# A nanobody against a dinitrogenase iron-molybdenum cofactor biosynthesis domain

The target was a dinitrogenase iron-molybdenum cofactor biosynthesis domain-containing protein from the TACK group.

Target sequence: MHKYPVSMNSFAMKIVVPLGDNNGLESTLSDHFGRSPYYAVVEVIDDKIESVDVVENPREQGLRPGEYCLRVNARYVIIKGDGGIGVKALSLFRENGVEVLRVDASTLKEAVQKFLRKEYEYFEGEGCRGVHQPSGPFYG

Starting nanobody, the binder, numbered sequentially along its chain: QVQLQESGGGLVQAGGSLRLSCAASGNTFIIPNIGWYRQAPGKEREFVAAIDILDSTKYADSVKGRFTISRDNAKNTVYLQMNSLKPEDTAVYYCASGSRRYWGQGTQVTVSS

All structures and effects on binding described here were predicted by computation, not measured.

## Trial 1: I30V

The binder's Ile30, in CDR1, lay against target Gly24, Leu25 and Val52 and made a backbone hydrogen bond with Val52. I30V was predicted to impair binding, so the starting design remained the parent sequence, the best so far. The variant could not be placed reliably, leaving its contacts unknown; the shorter valine may have underfilled this nonpolar patch.

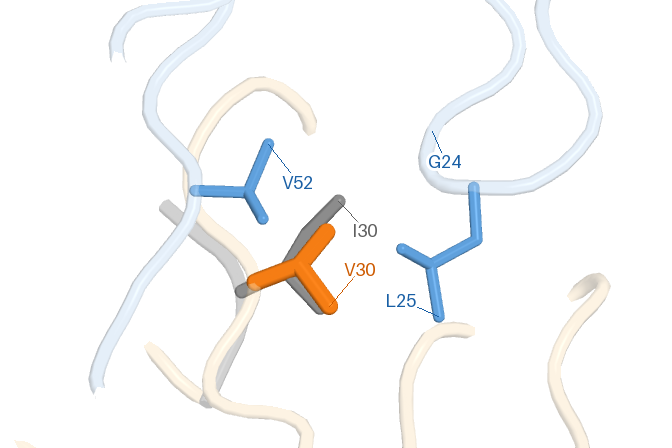
I30V beside target Gly24, Leu25 and Val52, with the old side chain gray, the new one orange and target residues blue. Dashes in these pictures mark polar contacts in a single prediction; a bond that most other predictions lack is treated as absent in the text.

## Trial 2: I30R

This swap put a long, charged side chain in place of the same isoleucine. Computationally, the binder carrying I30R bound less favorably than the parent sequence. The backbone bond with target Val52 survived, but the packing against Gly24, Leu25 and Val52 vanished, suggesting that the site needed hydrophobic bulk as well as length.

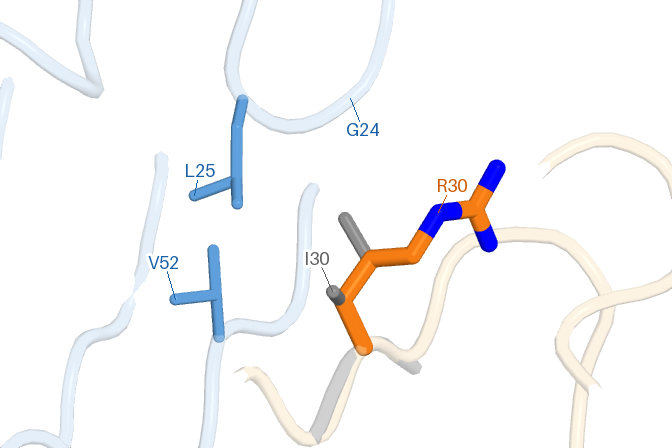
I30R with target Gly24, Leu25 and Val52.

## Trial 3: T28N

In CDR1, Thr28 hydrogen-bonded to target Asp53 and paired backbone to backbone with Val54. The T28N change seemed to help predicted binding and was carried forward. Asn28 kept the backbone pairing, rested against Val54 and exchanged Asp53 for a hydrogen bond to target Asn22. Its longer amide side chain probably reached a better partner.

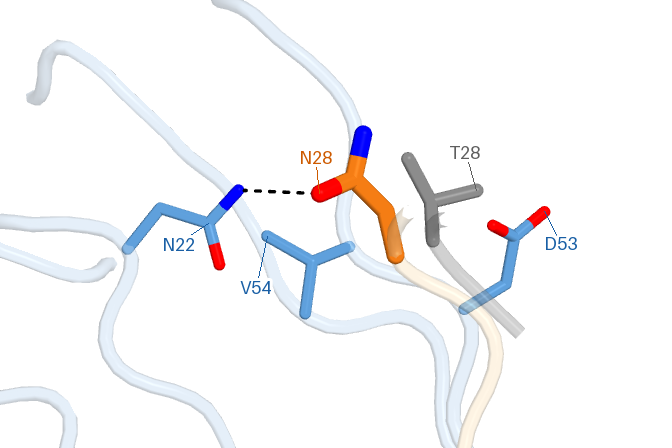
T28N with target Asn22, Asp53 and Val54.

## Trial 4: N28S

N28S replaced the asparagine that bonded to target Asn22 and touched Val54. The binder bearing it was predicted to stick less well than the parent sequence. Ser28 retained the Val54 contacts but bonded to Asp53, as threonine had. Both hydroxyl residues thus pointed to the Asn22 bond as the likely source of asparagine's advantage.

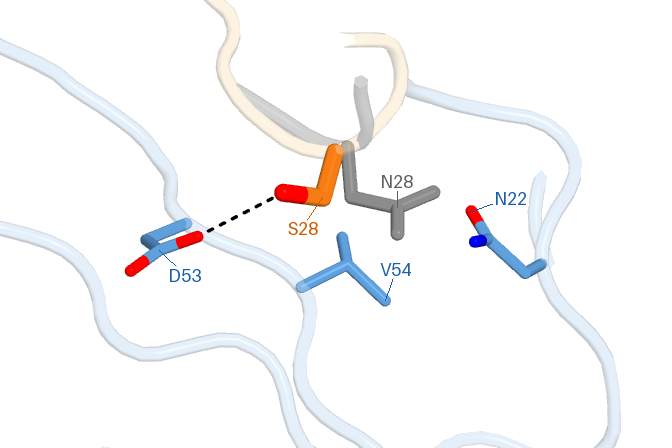
N28S with target Asn22, Asp53 and Val54.

## Trial 5: G98Q

Gly98, in CDR3, had no lasting contact with the target. With G98Q, modelled binding rose, and the swap joined the parent sequence. Gln98 lay against target Lys48 and hydrogen-bonded to Glu50 and the backbone of Ile45. A long, neutral polar side chain apparently made use of surface that glycine could not reach.

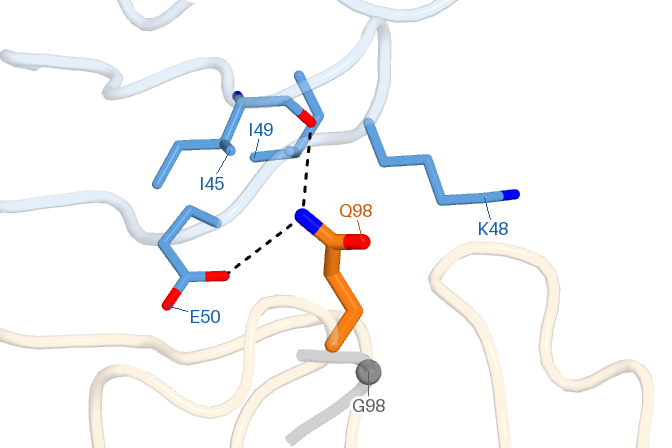
G98Q with target Ile45, Lys48, Ile49 and Glu50.

## Trial 6: I31Y

Ile31, in CDR1, only grazed target Glu50 in the parent sequence. I31Y probably impaired binding, according to the prediction, and was dropped. Tyr31 rested on target Ser51, the binder's Pro32 gained contact with Ser51 and Val52, and its Gln98 gained a backbone hydrogen bond to Glu50. These additions did not explain the decline.

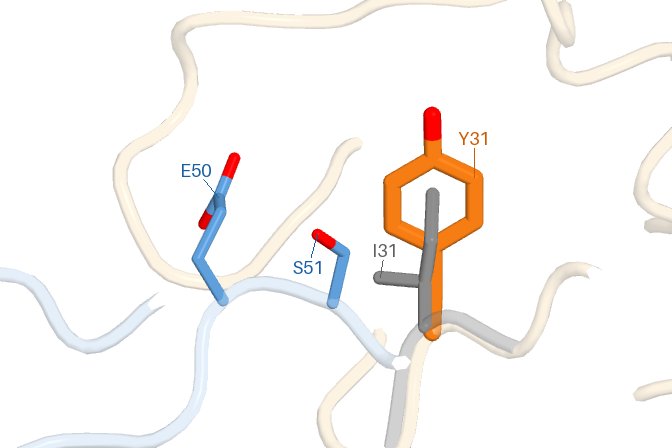
I31Y with target Glu50 and Ser51.

## Trial 7: I31R/S97R

Arginines replaced both Ile31, which brushed target Glu50, and CDR3's Ser97, which hydrogen-bonded to it. Computationally, the binder carrying I31R/S97R bound far less favorably than the parent sequence. No trustworthy arrangement of the complex emerged. Two large cations may have crowded the site despite the nearby acid, but neither swap could be blamed individually.

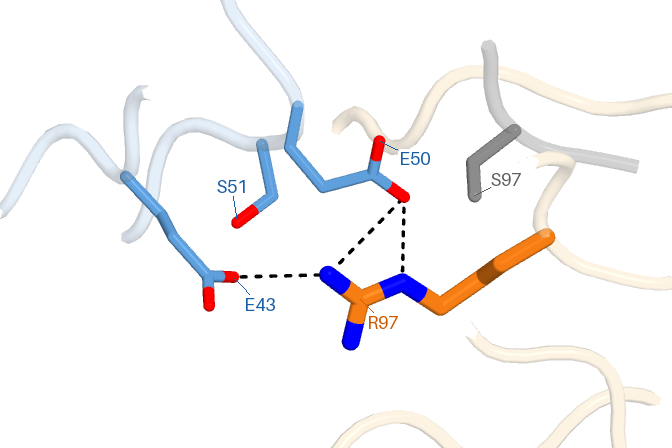
The S97R swap with target Glu43, Glu50 and Ser51.

## Trial 8: F29W

Phe29, in CDR1, lay across target Ser51 and Asp53. The F29W change seemed to hurt predicted binding and was not kept. Trp29 added contact with target Val52, and the binder's Ile31 met Ser51, but Asn28 lost its hydrogen bond to target Asn22. The larger ring may have disturbed its neighbor at a cost exceeding the gain.

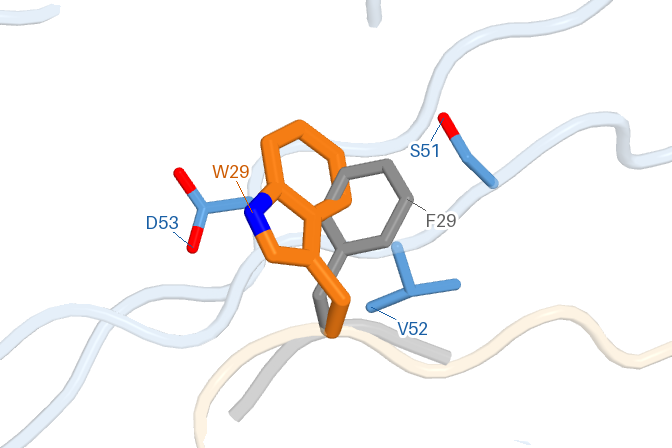
F29W with target Ser51, Val52 and Asp53.

## Trial 9: F29L/L54M

This trial changed Phe29, over target Ser51 and Asp53, together with CDR2's Leu54, which touched target Gln113. The binder bearing F29L/L54M was predicted to stick better and became the parent sequence.

Leu29 only skimmed Ser51 and Val52, while Met54 reached both Gln113 and Arg117 on a target helix. The binder's Ile53 moved from target Leu25 to Val112 and gained a backbone hydrogen bond to Gln113. Binder Ile31 also met Ser51, whereas Pro32 left target Leu25 and Ser99 left Ile45. Closer engagement of the helix was a plausible cause, though neither swap was tested alone.

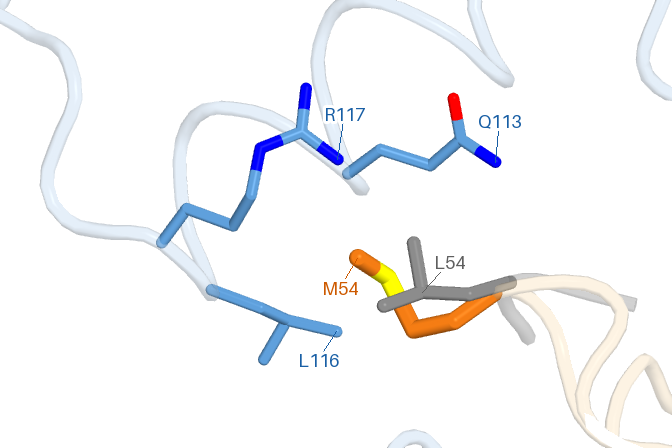
L54M with target Gln113, Leu116 and Arg117, the old binder laid onto the new pose.

## Trial 10: L29I/S97G

Leu29 lightly touched target Ser51 and Val52, and Ser97 now only grazed Glu50. With L29I/S97G, modelled binding held about steady, and the parent sequence was retained. Ile29 met target Asp53, Gly97 made no consistent contact, and the binder's Ile53 shifted from target Val112 to Leu25. Both original side chains probably contributed little directly, although opposing effects could have cancelled.

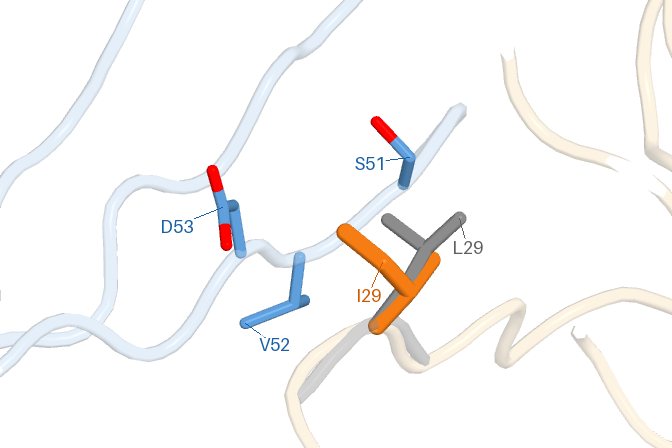
L29I with target Ser51, Val52 and Asp53.

## Trial 11: Y102L

Tyr102, in CDR3, made only glancing contact with target Glu50. Y102L made little difference to predicted binding and was not adopted. Leu102 had no stable partner, the binder's Ile53 again moved from target Val112 to Leu25, and Arg101 lost its salt bridge with target Glu43. Neither the ring nor that bridge appeared essential.

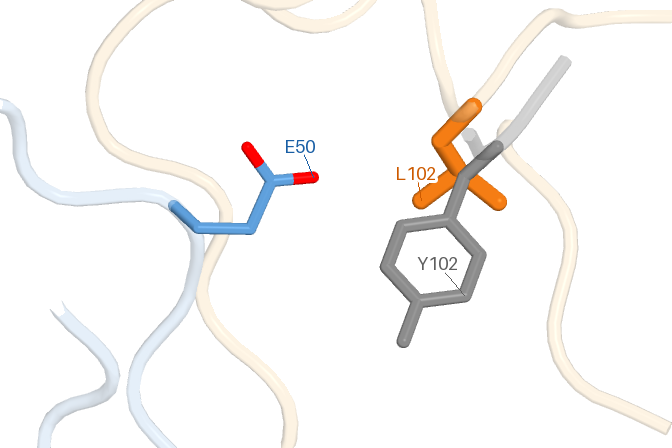
Y102L with target Glu50.

## Trial 12: N33F/I53F

Asn33, in CDR1, hydrogen-bonded to the backbone of target Ile49, while Ile53 touched Val112 and bonded through its backbone to Gln113. Computationally, the binder carrying N33F/I53F bound far less favorably than the parent sequence.

Phe33 merely brushed Ile49, and Phe53 spread over target Ile49, Lys109, Gln113 and Leu116; both hydrogen bonds were gone. Binder Ile30 and framework Arg71 lost target Leu25, Met54 traded Arg117 for Lys109, and Pro32 gained Ser51. The rings probably unsettled the fit, though their separate effects were unresolved.

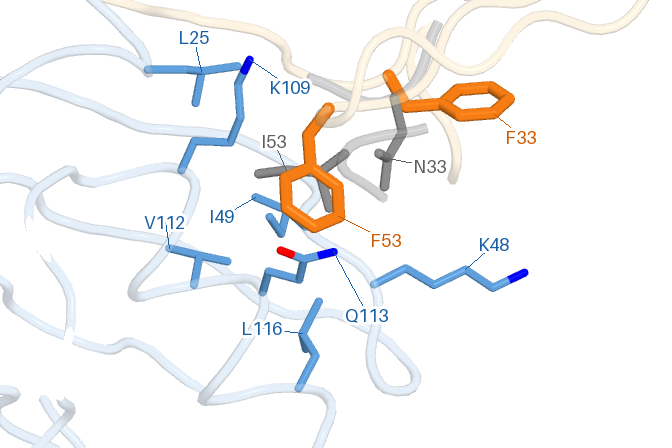
N33F/I53F with target Leu25, Ile49, Lys109, Val112, Gln113 and Leu116.

## Trial 13: P32F

Pro32, in CDR1, sat against target Ile49. The P32F change seemed to hurt predicted binding severely and was discarded. Phe32 touched target Leu25, Ile49, Val52 and Val112, but the binder's Asn28 lost its bond to Asn22. Framework Asn73 also lost its backbone bond with target Leu25 and its contact with Glu26. The ring may have wedged the partners apart, or the loop may have needed proline's rigidity.

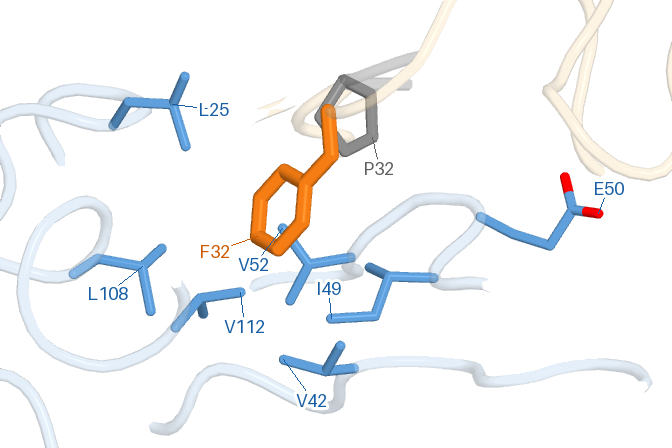
P32F with target Leu25, Ile49, Val52 and Val112.

## Trial 14: N28I/S99D

Asn28 engaged target Asn22 and Val54, and CDR3's Ser99 hydrogen-bonded to target Glu50. The binder bearing N28I/S99D was predicted to stick less well than the parent sequence. Ile28 kept only the backbone bond with Val54, and Asp99 put a negative charge beside Glu50. Either the missing hydrogen bonds or the repulsion could have outweighed a new contact between binder Arg101 and target Ile45.

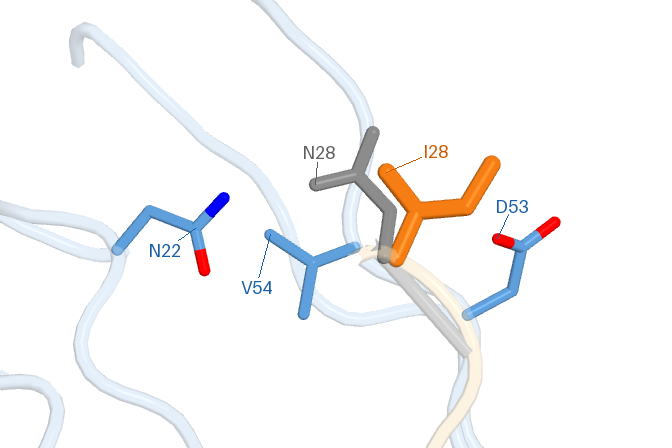
N28I with target Asn22, Asp53 and Val54.

## Trial 15: I30F

Ile30 still lay against target Gly24, Leu25 and Val52. With I30F, modelled binding stayed about level, so the parent sequence stood. Phe30 preserved these contacts and the backbone bond with Val52 while extending to Val54, and the binder's Pro32 gained target Leu25. The patch apparently accepted a larger hydrophobe without rewarding it.

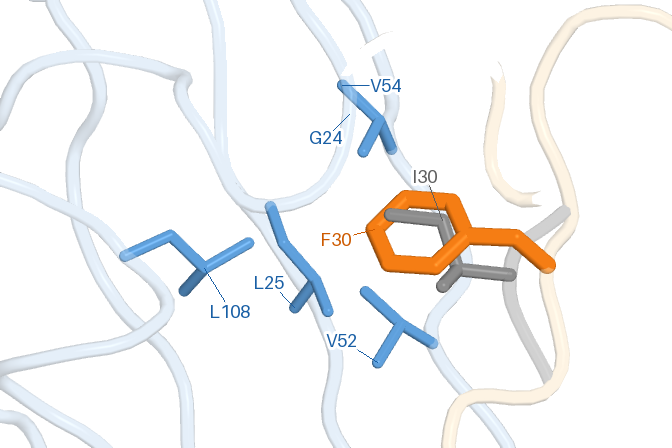
I30F with target Gly24, Leu25, Val52 and Val54.

## Trial 16: Y102R

Y102R placed a positive charge where tyrosine had grazed target Glu50. The swap was predicted to impair binding and was left behind. Arg102 formed salt bridges with target Glu43 and Glu50, but binder Ile53 lost Val112 and its bond to Gln113, and Met54 lost Arg117. New contacts of these two residues with target Leu25 and Lys109, and of Ser99 with Ile45, evidently did not compensate. Since leucine was tolerated here, the likely cost was a weakened hold on the helix rather than the missing ring.

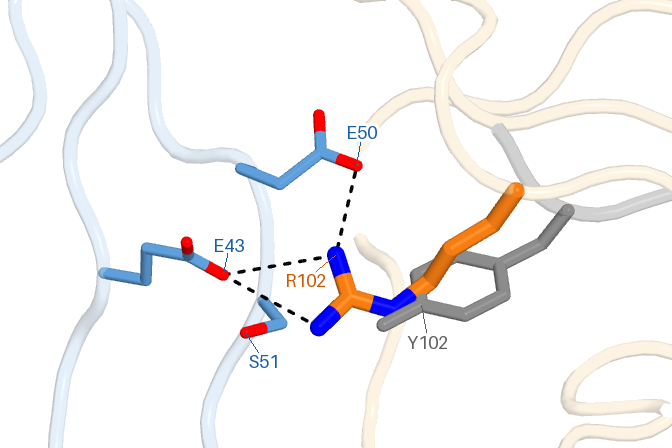
Y102R with target Glu43, Glu50 and Ser51.

## Trial 17: I30V/I31Q

Ile30 covered target Gly24, Leu25 and Val52, and Ile31 now rested on Ser51. Computationally, the binder carrying I30V/I31Q bound far less favorably than the parent sequence. Val30 kept Leu25 and Val52 but lost Gly24, and Gln31 only skimmed Glu50 and Ser51. Binder Asn73 lost target Lys109, while Pro32 gained Leu25. Reduced nonpolar packing was a likely cause, consistent with I30V alone, but glutamine's share was unknown.

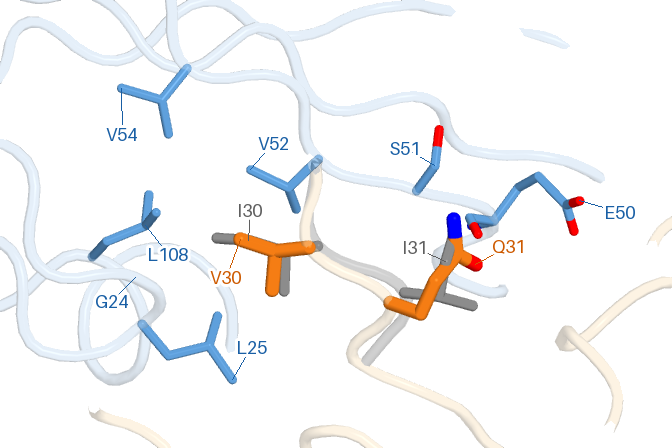
I30V/I31Q with target Gly24, Leu25, Glu50, Ser51 and Val52.

## Trial 18: N33S

N33S shortened the side chain that hydrogen-bonded to the backbone of target Ile49. The change seemed to hurt predicted binding and was not kept. Ser33 made only faint contact with Ile49; again binder Asn73 lost target Lys109 and Pro32 gained Leu25. Serine was probably too short to supply the bond, which phenylalanine had also failed to make.

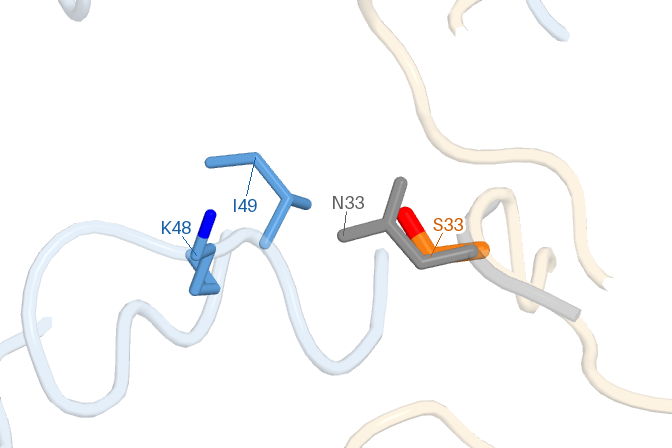
N33S with target Lys48 and Ile49.

## The resulting design

The best design came from trial 9 and carried T28N/F29L/L54M/G98Q. It was predicted to bind far better than the starting nanobody, with a confidently modelled interface.

Final sequence: QVQLQESGGGLVQAGGSLRLSCAASGNNLIIPNIGWYRQAPGKEREFVAAIDIMDSTKYADSVKGRFTISRDNAKNTVYLQMNSLKPEDTAVYYCASQSRRYWGQGTQVTVSS

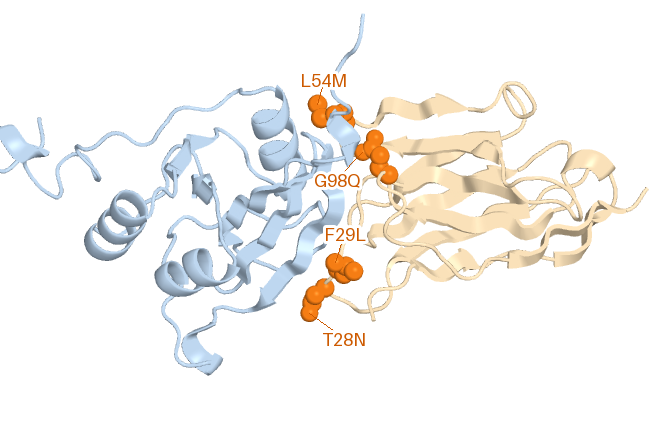
The final complex, with the target pale blue, the binder pale orange and side chains differing from the start as orange spheres.

## What this target wants from a binder

The predictions favored a CDR1 hydrogen-bonded to the target backbone at Ile49, Val52 and Val54. On the binder, they preferred asparagine at 28 to reach target Asn22, a sizeable hydrophobe at 30 (isoleucine or phenylalanine), and retention of Ile31, Pro32 and Asn33.

In CDR2, the favored design set Ile53 and Met54 against the target helix at Val112, Gln113 and Arg117, with Asp55 forming a salt bridge to Lys109. Framework Arg71, Asn73 and Asn76 gathered around target Leu25; these and Asp55 were never varied. In CDR3, it used neutral polar residues, Gln98 against target Lys48 and Ser99 bonded to Glu50. Positions 29, 97 and 102 tolerated some modest changes.

The predictions disfavored valine or arginine at 30, serine at 28 or 33, larger aromatics at 29, 31 and 32, and arginine at 102. An acid at 99, arginines at 31 and 97, and phenylalanines at 33 and 53 were suspect but tested only in pairs. Added contacts, even salt bridges, often failed to improve predicted binding when existing hydrogen bonds were lost.